# Editing an antibody Fv against protein N-terminal glutamine amidohydrolase

The target, protein N-terminal glutamine amidohydrolase from Aphidomorpha: MSSESEQSSSLVIPQKSDCMYTACFCEENIWQLAKLILDLNKSTPNMKCYVIFVSNYNKCVHLWNQNSSHNEGLVFWDYHVFLIVQHLDNTLVFDMDTRLPFPVPFAQYAKEAIREEFKESHSKRYFKVVDADVFVAQFSSDRNHMIEEGGWMSPPPPYPPILNEDKVHNLDNFISMDPSNEFGPVLNLEEFKARFS

The starting antibody Fv, VH and VL: VH: QVQLVQSGAEVKKPGASVKVSCKAFGYTFDKFNTHWVRQAPGQGLEWVGWISFYNGAARYAQKFQGRVTMTRDTSISTAYMELSRLRSDDTAVYYCARREFFTVTIVESWGQGTMVTVSS VL: DIQMTQSPSSVSASVGDRVTIACQASQYITNELNWYQQRPGKAPQLLIYAASSLQSGVPSRFSGSGSGTDFTLTINSLQPEDFATYYCQQTDSNPVTFGGGTKLEIK

In silico complex, binder last:
Amino acid sequence: MSSESEQSSSLVIPQKSDCMYTACFCEENIWQLAKLILDLNKSTPNMKCYVIFVSNYNKCVHLWNQNSSHNEGLVFWDYHVFLIVQHLDNTLVFDMDTRLPFPVPFAQYAKEAIREEFKESHSKRYFKVVDADVFVAQFSSDRNHMIEEGGWMSPPPPYPPILNEDKVHNLDNFISMDPSNEFGPVLNLEEFKARFS
Amino acid sequence: QVQLVQSGAEVKKPGASVKVSCKAFGYTFDKFNTHWVRQAPGQGLEWVGWISFYNGAARYAQKFQGRVTMTRDTSISTAYMELSRLRSDDTAVYYCARREFFTVTIVESWGQGTMVTVSS
Amino acid sequence: DIQMTQSPSSVSASVGDRVTIACQASQYITNELNWYQQRPGKAPQLLIYAASSLQSGVPSRFSGSGSGTDFTLTINSLQPEDFATYYCQQTDSNPVTFGGGTKLEIK
Repeated sequence: MSSESEQSSSLVIPQKSDCMYTACFCEENIWQLAKLILDLNKSTPNMKCYVIFVSNYNKCVHLWNQNSSHNEGLVFWDYHVFLIVQHLDNTLVFDMDTRLPFPVPFAQYAKEAIREEFKESHSKRYFKVVDADVFVAQFSSDRNHMIEEGGWMSPPPPYPPILNEDKVHNLDNFISMDPSNEFGPVLNLEEFKARFS
Repeated sequence: QVQLVQSGAEVKKPGASVKVSCKAFGYTFDKFNTHWVRQAPGQGLEWVGWISFYNGAARYAQKFQGRVTMTRDTSISTAYMELSRLRSDDTAVYYCARREFFTVTIVESWGQGTMVTVSS
Repeated sequence: DIQMTQSPSSVSASVGDRVTIACQASQYITNELNWYQQRPGKAPQLLIYAASSLQSGVPSRFSGSGSGTDFTLTINSLQPEDFATYYCQQTDSNPVTFGGGTKLEIK
């Protein structure tokens, strides 16, 4: 019996073109996706959903197989956000900006998008693991970080800014890789791979 | 099995509006987007937008932004597309296409199309 | 907007022939590429999704390949019912866009 015949316990997954997407607003893209996946799967047993922030002190983290014209899709992000869903021993990655499938198995994403660290210690990448419920409920952004000289650095999403009940911009608290572990544990690459392998 | 049945053909004058309906019959799975796609006579396919039947969110192609509104009525399993300020180059067959969110297989159904003719 | 360039615009073939239709995206779209068949006077029908995955109920003589920007639909051993217009569609980003179509005619 294939996994496709287990529809009553199956993960419900939107196709990529059915998701809200706005270039340069990766945290809001993943907020919308996380909310959708949690809502779609309220009765899906044994599903766990995590929002991953990848960043470092220098705000310069590399990933391969990103949507770009560069060789092997190498992009340097100040931070990047993607979603991990675990269900029935499967670990799936949803990255809205990858050249890899949507979703892609974690082993493939780790091998082909994350790869290894560069030699320099300041280039090491850190991964904050945030429960998706926490991110959806507590994330707030006024989007002011995307405004300069009286204009948008990139066109904003067509929906209003995401504001929790306290209406306090807190994007930087999610991006921060300080050892305080606010919103979730901060893992190095080896710990991150071990956690989701 | 789901069948999508669209409202009948419409003849409109420039400047008018048209509202096309797309009603689902049979099994109703509510986790899907309804896409609207049009095809001018003798031409290819052009995406107009989608509306989520699940939560009402919508995205429109830029050229229709400000002229199109997509809605749905979940109680009668019906999606709607309204296009305003019609012009002759809006003459086309308008299709609804239902794309269920993935579970174990991809499920996609198309309506039969609605001819909208815009002429003076 | 992502432009989808389909070639050829038409092809004449006989029952039993192998036909290949090409589709090229103006930018990288991963495997987010669908193929549709449209018979005259009918709505399009999905044949292949995610570049190479065959939709349920579609005969195995249809296959898709490619990733990134270059994609191919192949029909092995054409049948009379395969004479139709074929469209590729990218599903990577909005607006969703279609190729210009390839009309497959009986020779």

The site centred on a target segment running from Val12 to Thr22, with Lys16, Ser17 and Asp18 in a helical turn. Nearby lay the helical residues Gln32, Leu36, Asp39 and Leu40, and loops bearing Arg99 to Pro101 and Pro158.

Binder residues are marked VH or VL, and numbering is sequential along each chain. Each trial was compared with the parent, the best design at that point. All structures and outcomes here are model predictions, not experimental results.

## Trial 1: VH K31I + N33K + Y54N

VH Lys31 touched target Val12 and Leu40, VH Asn33 hydrogen-bonded to Asp18, and VH Tyr54 lay against Leu36, Asp39 and Leu40. Replacing them was predicted to impair binding severely, and the starting design was kept. The variant could not be placed reliably, perhaps because it disturbed both polar pairing and aromatic packing.

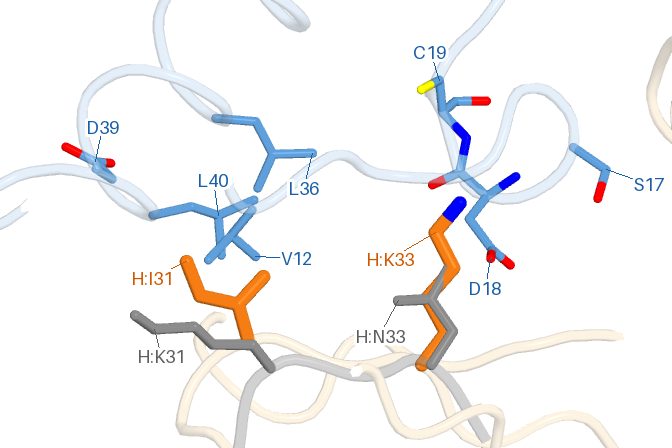
VH N33K and K31I, overlaid on the parent's pose near target Val12, Asp18 and Leu40, with old side chains gray, new ones orange and target residues blue. In every panel, a dashed line is a polar contact in that particular model; the discussion ignores those that don't recur across predictions.

## Trial 2: VH R99S + V104Y + I106Q

VH Arg99 hydrogen-bonded to target Gln15 and Ser17, VH Ile106 grazed Gln15, and VH Val104 had no steady partner. The modelled interaction got much weaker, so the parent stayed. No dependable pose emerged. Serine may have been too short to replace arginine, although the other edits could also have distorted CDR-H3.

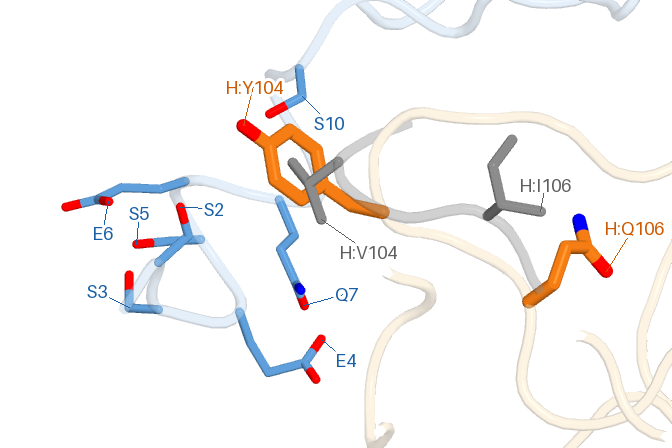
VH V104Y and I106Q, with target Ser2 to Gln7 and Ser10.

## Trial 3: VH A57Q + A58T

Neither of these CDR-H2 alanines made lasting contact with the target. The pair of edits was predicted to improve binding, and the variant became the parent. VH Gln57 rested against target Met20 and hydrogen-bonded to Gln32, while VH Thr58 only brushed Met20. Elsewhere, VL Asn94 gained a hydrogen bond to the Ser17 backbone. Glutamine's reach and polar tip offer a plausible explanation, though neither edit was tried alone.

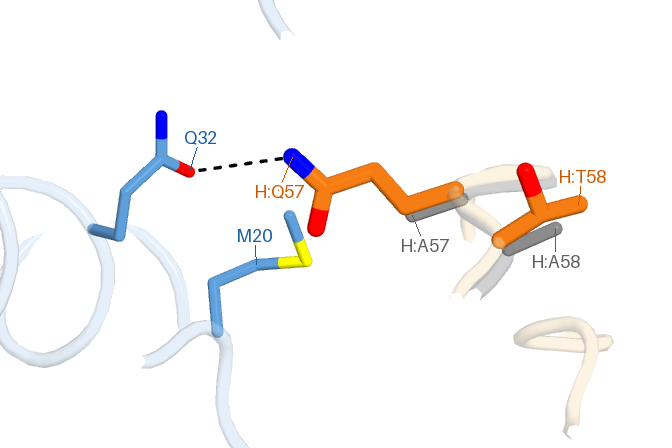
VH A57Q and A58T, with target Met20 and Gln32.

## Trial 4: VH W50K + R99N + F101W

VH Trp50 covered target Asp18, Cys19 and Met20 and hydrogen-bonded to the Ser17 backbone. VH Arg99 engaged Gln15, and VH Phe101 touched Pro14, Asp18 and Leu40. The combination was predicted to be highly damaging and was dropped.

In a shifted pose, VH Lys50 formed a salt bridge with Asp18, VH Asn99 still bonded to Gln15, and VH Trp101 touched Pro14 and Leu40. However, VH Asn33 lost part of its hold on Asp18. The new charge pair apparently could not make up for the lost packing.

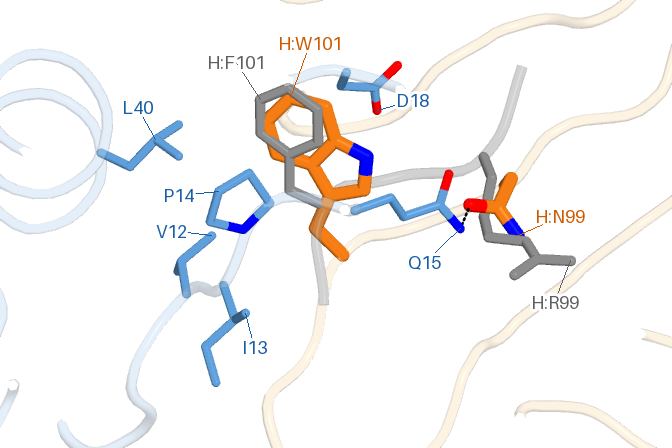
VH F101W and R99N, with target Pro14, Gln15, Asp18 and Leu40.

## Trial 5: VH T58W + F101W + F102Y

VH Thr58 brushed target Met20, VH Phe101 met Pro14, Asp18 and Leu40, and VH Phe102 lay against Ile13, sharing a backbone hydrogen bond. The modelled interaction got stronger, and all three edits were carried forward.

VH Trp101 kept phenylalanine's partners, reached Leu36 and hydrogen-bonded to Asp18. VH Trp58 and VH Tyr102 made only glancing contacts, and the Ile13 bond disappeared. Tryptophan probably suited VH position 101 because its indole offers a broad nonpolar face together with an NH donor, but its contribution was not isolated.

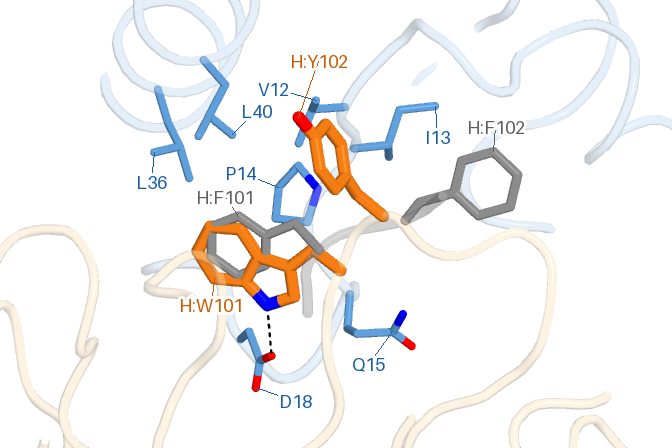
VH F101W and F102Y, with target Ile13, Pro14, Asp18, Leu36 and Leu40.

## Trial 6: VH H35Y + VH W50F + VL Y28E

VH His35 hydrogen-bonded to target Asp18, VH Trp50 spanned Ser17 to Met20, and VL Tyr28 leaned on target Arg99. These edits were predicted to impair binding greatly and were discarded. The resulting pose was uncertain. Phenylalanine lacks tryptophan's donor for the Ser17 backbone, and the larger tyrosine may have crowded Asp18.

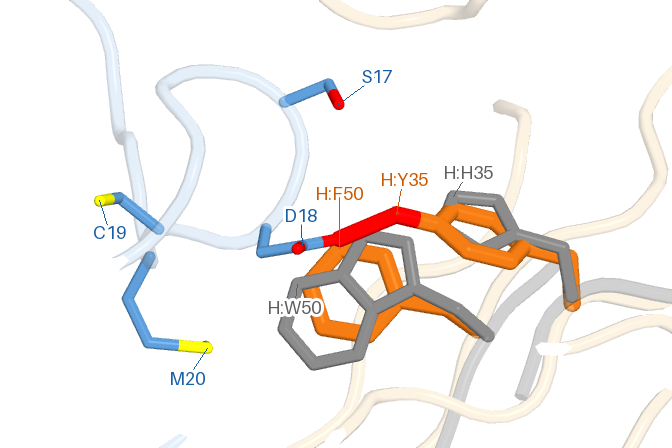
VH W50F and H35Y, with target Ser17 to Met20.

## Trial 7: VH N33H + VH W58K + VL V96L

VH Asn33 bonded to both the backbone and side chain of target Asp18. VH Trp58 skimmed Met20 and Pro158, and VL Val96 just reached Ser17. With the edits, the modelled interaction became far weaker, leaving the parent in place. No trustworthy contacts could be assigned, but histidine may have been unable to reproduce asparagine's compact bonding geometry.

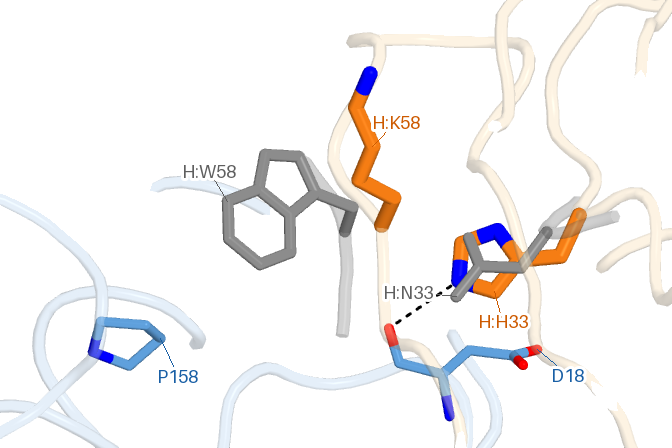
VH N33H and W58K, with target Asp18 and Pro158.

## Trial 8: VH R99Y + VL Y28A + VL N94Y

VH Arg99 lay against target Gln15, VL Tyr28 met target Arg99, and VL Asn94 bonded to the Ser17 backbone. This set was predicted to be severely damaging and was not kept. None of the new residues held a steady contact, the pose moved, and VH Asn33 lost its bond to the Asp18 side chain. New contacts with Val12, Ile13 and Lys35 seemingly could not compensate.

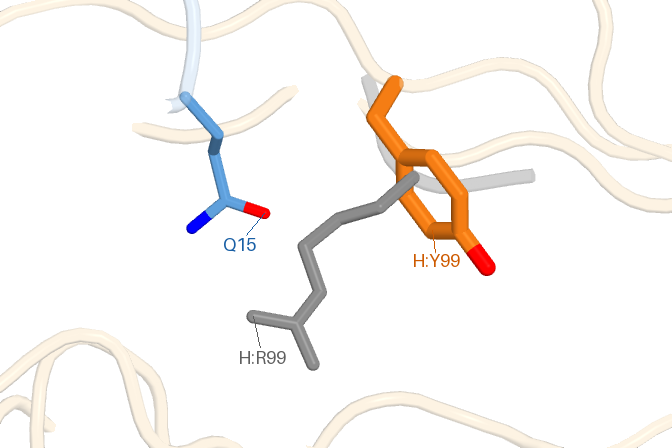
VH R99Y, with target Gln15.

## Trial 9: VH F29S + VL T30S + VL V96R

VH Phe29 had no stable target contact, VL Thr30 rested on target Arg99 and Leu100, and VL Val96 grazed Ser17. The edits were predicted to be advantageous, giving a new parent.

VL Arg96 hydrogen-bonded to Ser17 and formed a salt bridge with Asp18, while the VL Thr91 backbone also bonded to Ser17. VH Ser29 remained out of contact, and VL Ser30 touched the target only lightly. A long cationic side chain reaching the acidic Asp18 is the likeliest explanation, although the serines may have contributed.

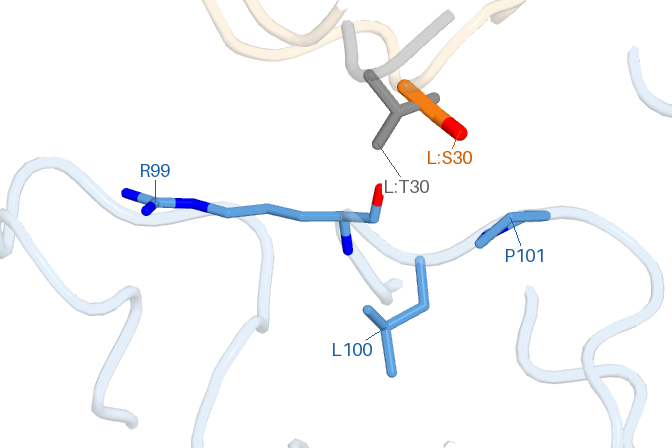
VL T30S, with target Arg99, Leu100 and Pro101.

## Trial 10: VH K31I + W58M

VH Lys31 sat against target Leu40, and VH Trp58 lightly touched Met20 and Pro158. The modelled interaction weakened sharply, and the parent was retained. Yet VH Ile31 still met Leu40 and VH Met58 still brushed Met20, though neighbouring VH Arg59 lost its Met20 contact. These modest changes do not explain so large an effect.

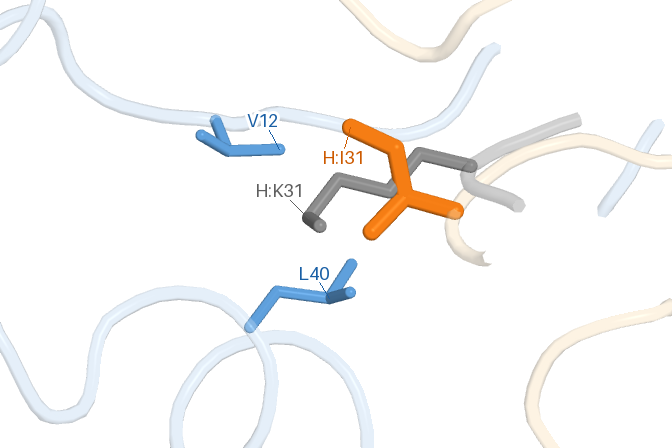
VH K31I, with target Val12 and Leu40.

## Trial 11: VH W101F + VL N94Q + VL P95V

VH Trp101 bonded to target Asp18 amid Pro14, Leu36 and Leu40. VL Asn94 held the Ser17 backbone, and VL Pro95 had no steady partner. Binding was predicted to be greatly impaired, so the edits were set aside.

VH Phe101 lacked the Asp18 hydrogen bond and the Leu36 contact, and VL Gln94 switched to Tyr21. The losses probably outweighed new backbone bonds to Ile13 and Ser17, and removing proline may also have loosened CDR-L3.

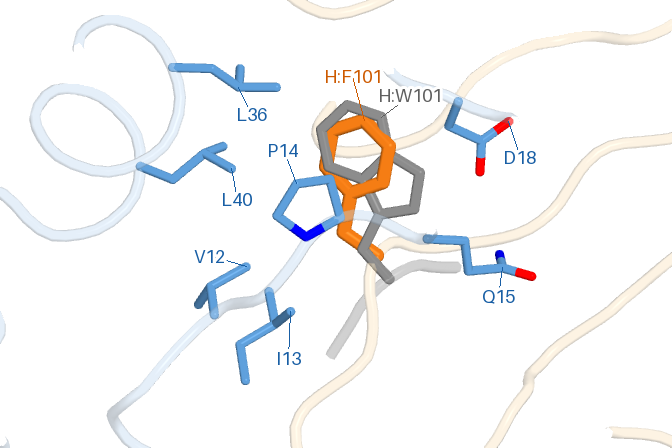
VH W101F, with target Ile13, Pro14, Asp18, Leu36 and Leu40.

## Trial 12: VH Q57G + VH W101F + VL N94Q

In the parent, VH Gln57 engaged target Met20 and Gln32, VH Trp101 bonded to Asp18, and VL Asn94 bonded to Ser17. The modelled interaction got much weaker, and the variant was rejected. Neither VH Gly57 nor VL Gln94 kept a steady contact, and VH Phe101 again missed Leu36 and the Asp18 bond. Any of these losses could have mattered.

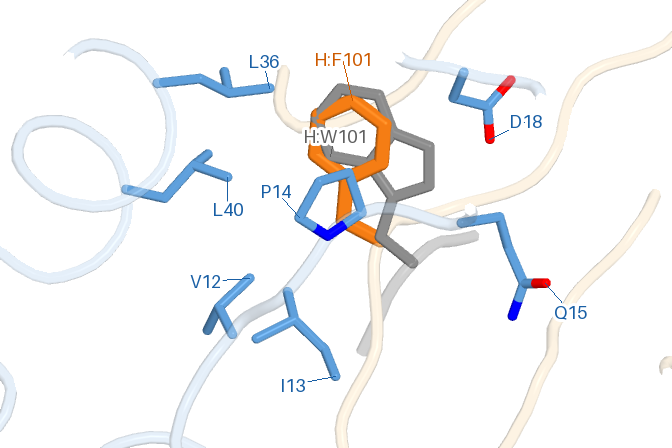
VH W101F, with target Pro14, Asp18, Leu36 and Leu40.

## Trial 13: VH Q57L + VH W101F + VL R96H

VH Gln57 hydrogen-bonded to target Gln32, VH Trp101 did so to Asp18, and VL Arg96 engaged Ser17 and Asp18. Predicted to be strongly damaging, the replacements went no further. VH Leu57 only skimmed Met20 and Gln32, VH Phe101 could not donate to Asp18, and VL His96 touched Ser17 but formed no salt bridge. Simple contact was apparently a poor substitute for polar pairing.

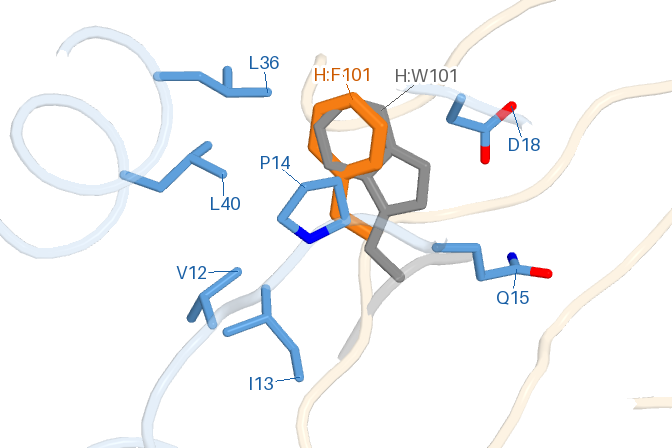
VH W101F, with target Val12 to Gln15, Asp18, Leu36 and Leu40.

## Trial 14: VH Y54G + R59Q + W101I

VH Tyr54 covered target Leu36 and Leu40 and bonded to Asp39. VH Arg59 met Met20, Tyr21 and Pro158, while VH Trp101 spanned Pro14, Asp18, Leu36 and Leu40. The edits were predicted to impair binding severely, and the parent stood.

VH Gly54 made no steady contact, VH Ile101 touched only Asp18, and VH Gln59 kept Met20 and the Tyr21 backbone bond but lost Pro158. Stripping aromatic cover from the target's leucines was the probable main cost.

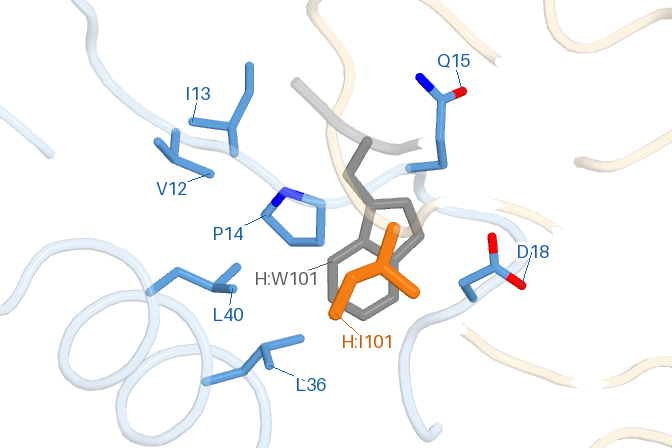
VH W101I, with target Pro14, Asp18, Leu36 and Leu40.

## The final design

The best design came from trial 9 and was predicted to bind far better than the start. It carried VH F29S + A57Q + A58W + F101W + F102Y and VL T30S + V96R.

Its sequence: VH: QVQLVQSGAEVKKPGASVKVSCKAFGYTSDKFNTHWVRQAPGQGLEWVGWISFYNGQWRYAQKFQGRVTMTRDTSISTAYMELSRLRSDDTAVYYCARREWYTVTIVESWGQGTMVTVSS VL: DIQMTQSPSSVSASVGDRVTIACQASQYISNELNWYQQRPGKAPQLLIYAASSLQSGVPSRFSGSGSGTDFTLTINSLQPEDFATYYCQQTDSNPRTFGGGTKLEIK

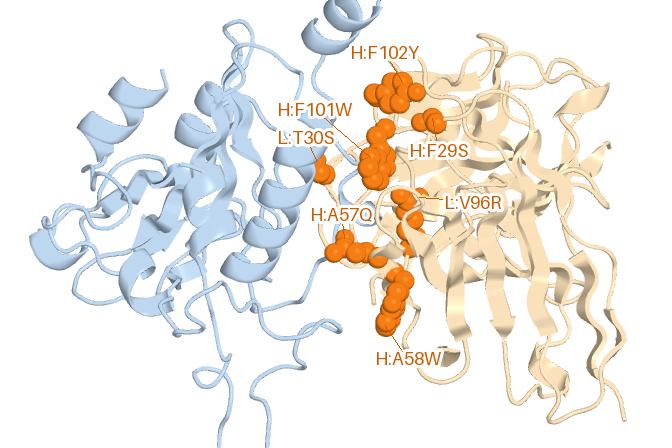
The final complex, with the target pale blue, the binder pale orange and side chains that differ from the start as orange spheres.

## What the target wants from a binder

Because edits always came in groups, preferences at single positions are inferences. The predictions favor surrounding target Ser17 and Asp18 with hydrogen-bonding side chains: VH Asn33, His35, Trp50 and Trp101, and VL Asn94 and Arg96, the last adding a positive charge. They also favor large aromatics at VH 54 and 101 over Leu36 and Leu40, glutamine at VH 57 to reach Met20 and Gln32, and arginine at VH 99 beside Gln15. VH Arg59, VL Tyr28 and the salt bridge from VL Asp92 to target Lys16 rounded out the modelled interface.

The predictions disfavor shrinking those aromatics, exchanging VH Trp50 or Trp101 for donor-free phenylalanine, and putting bulkier residues at VH 33, VH 35 or VL 94. A new contact is expected to help most when the existing network around Asp18 stays intact.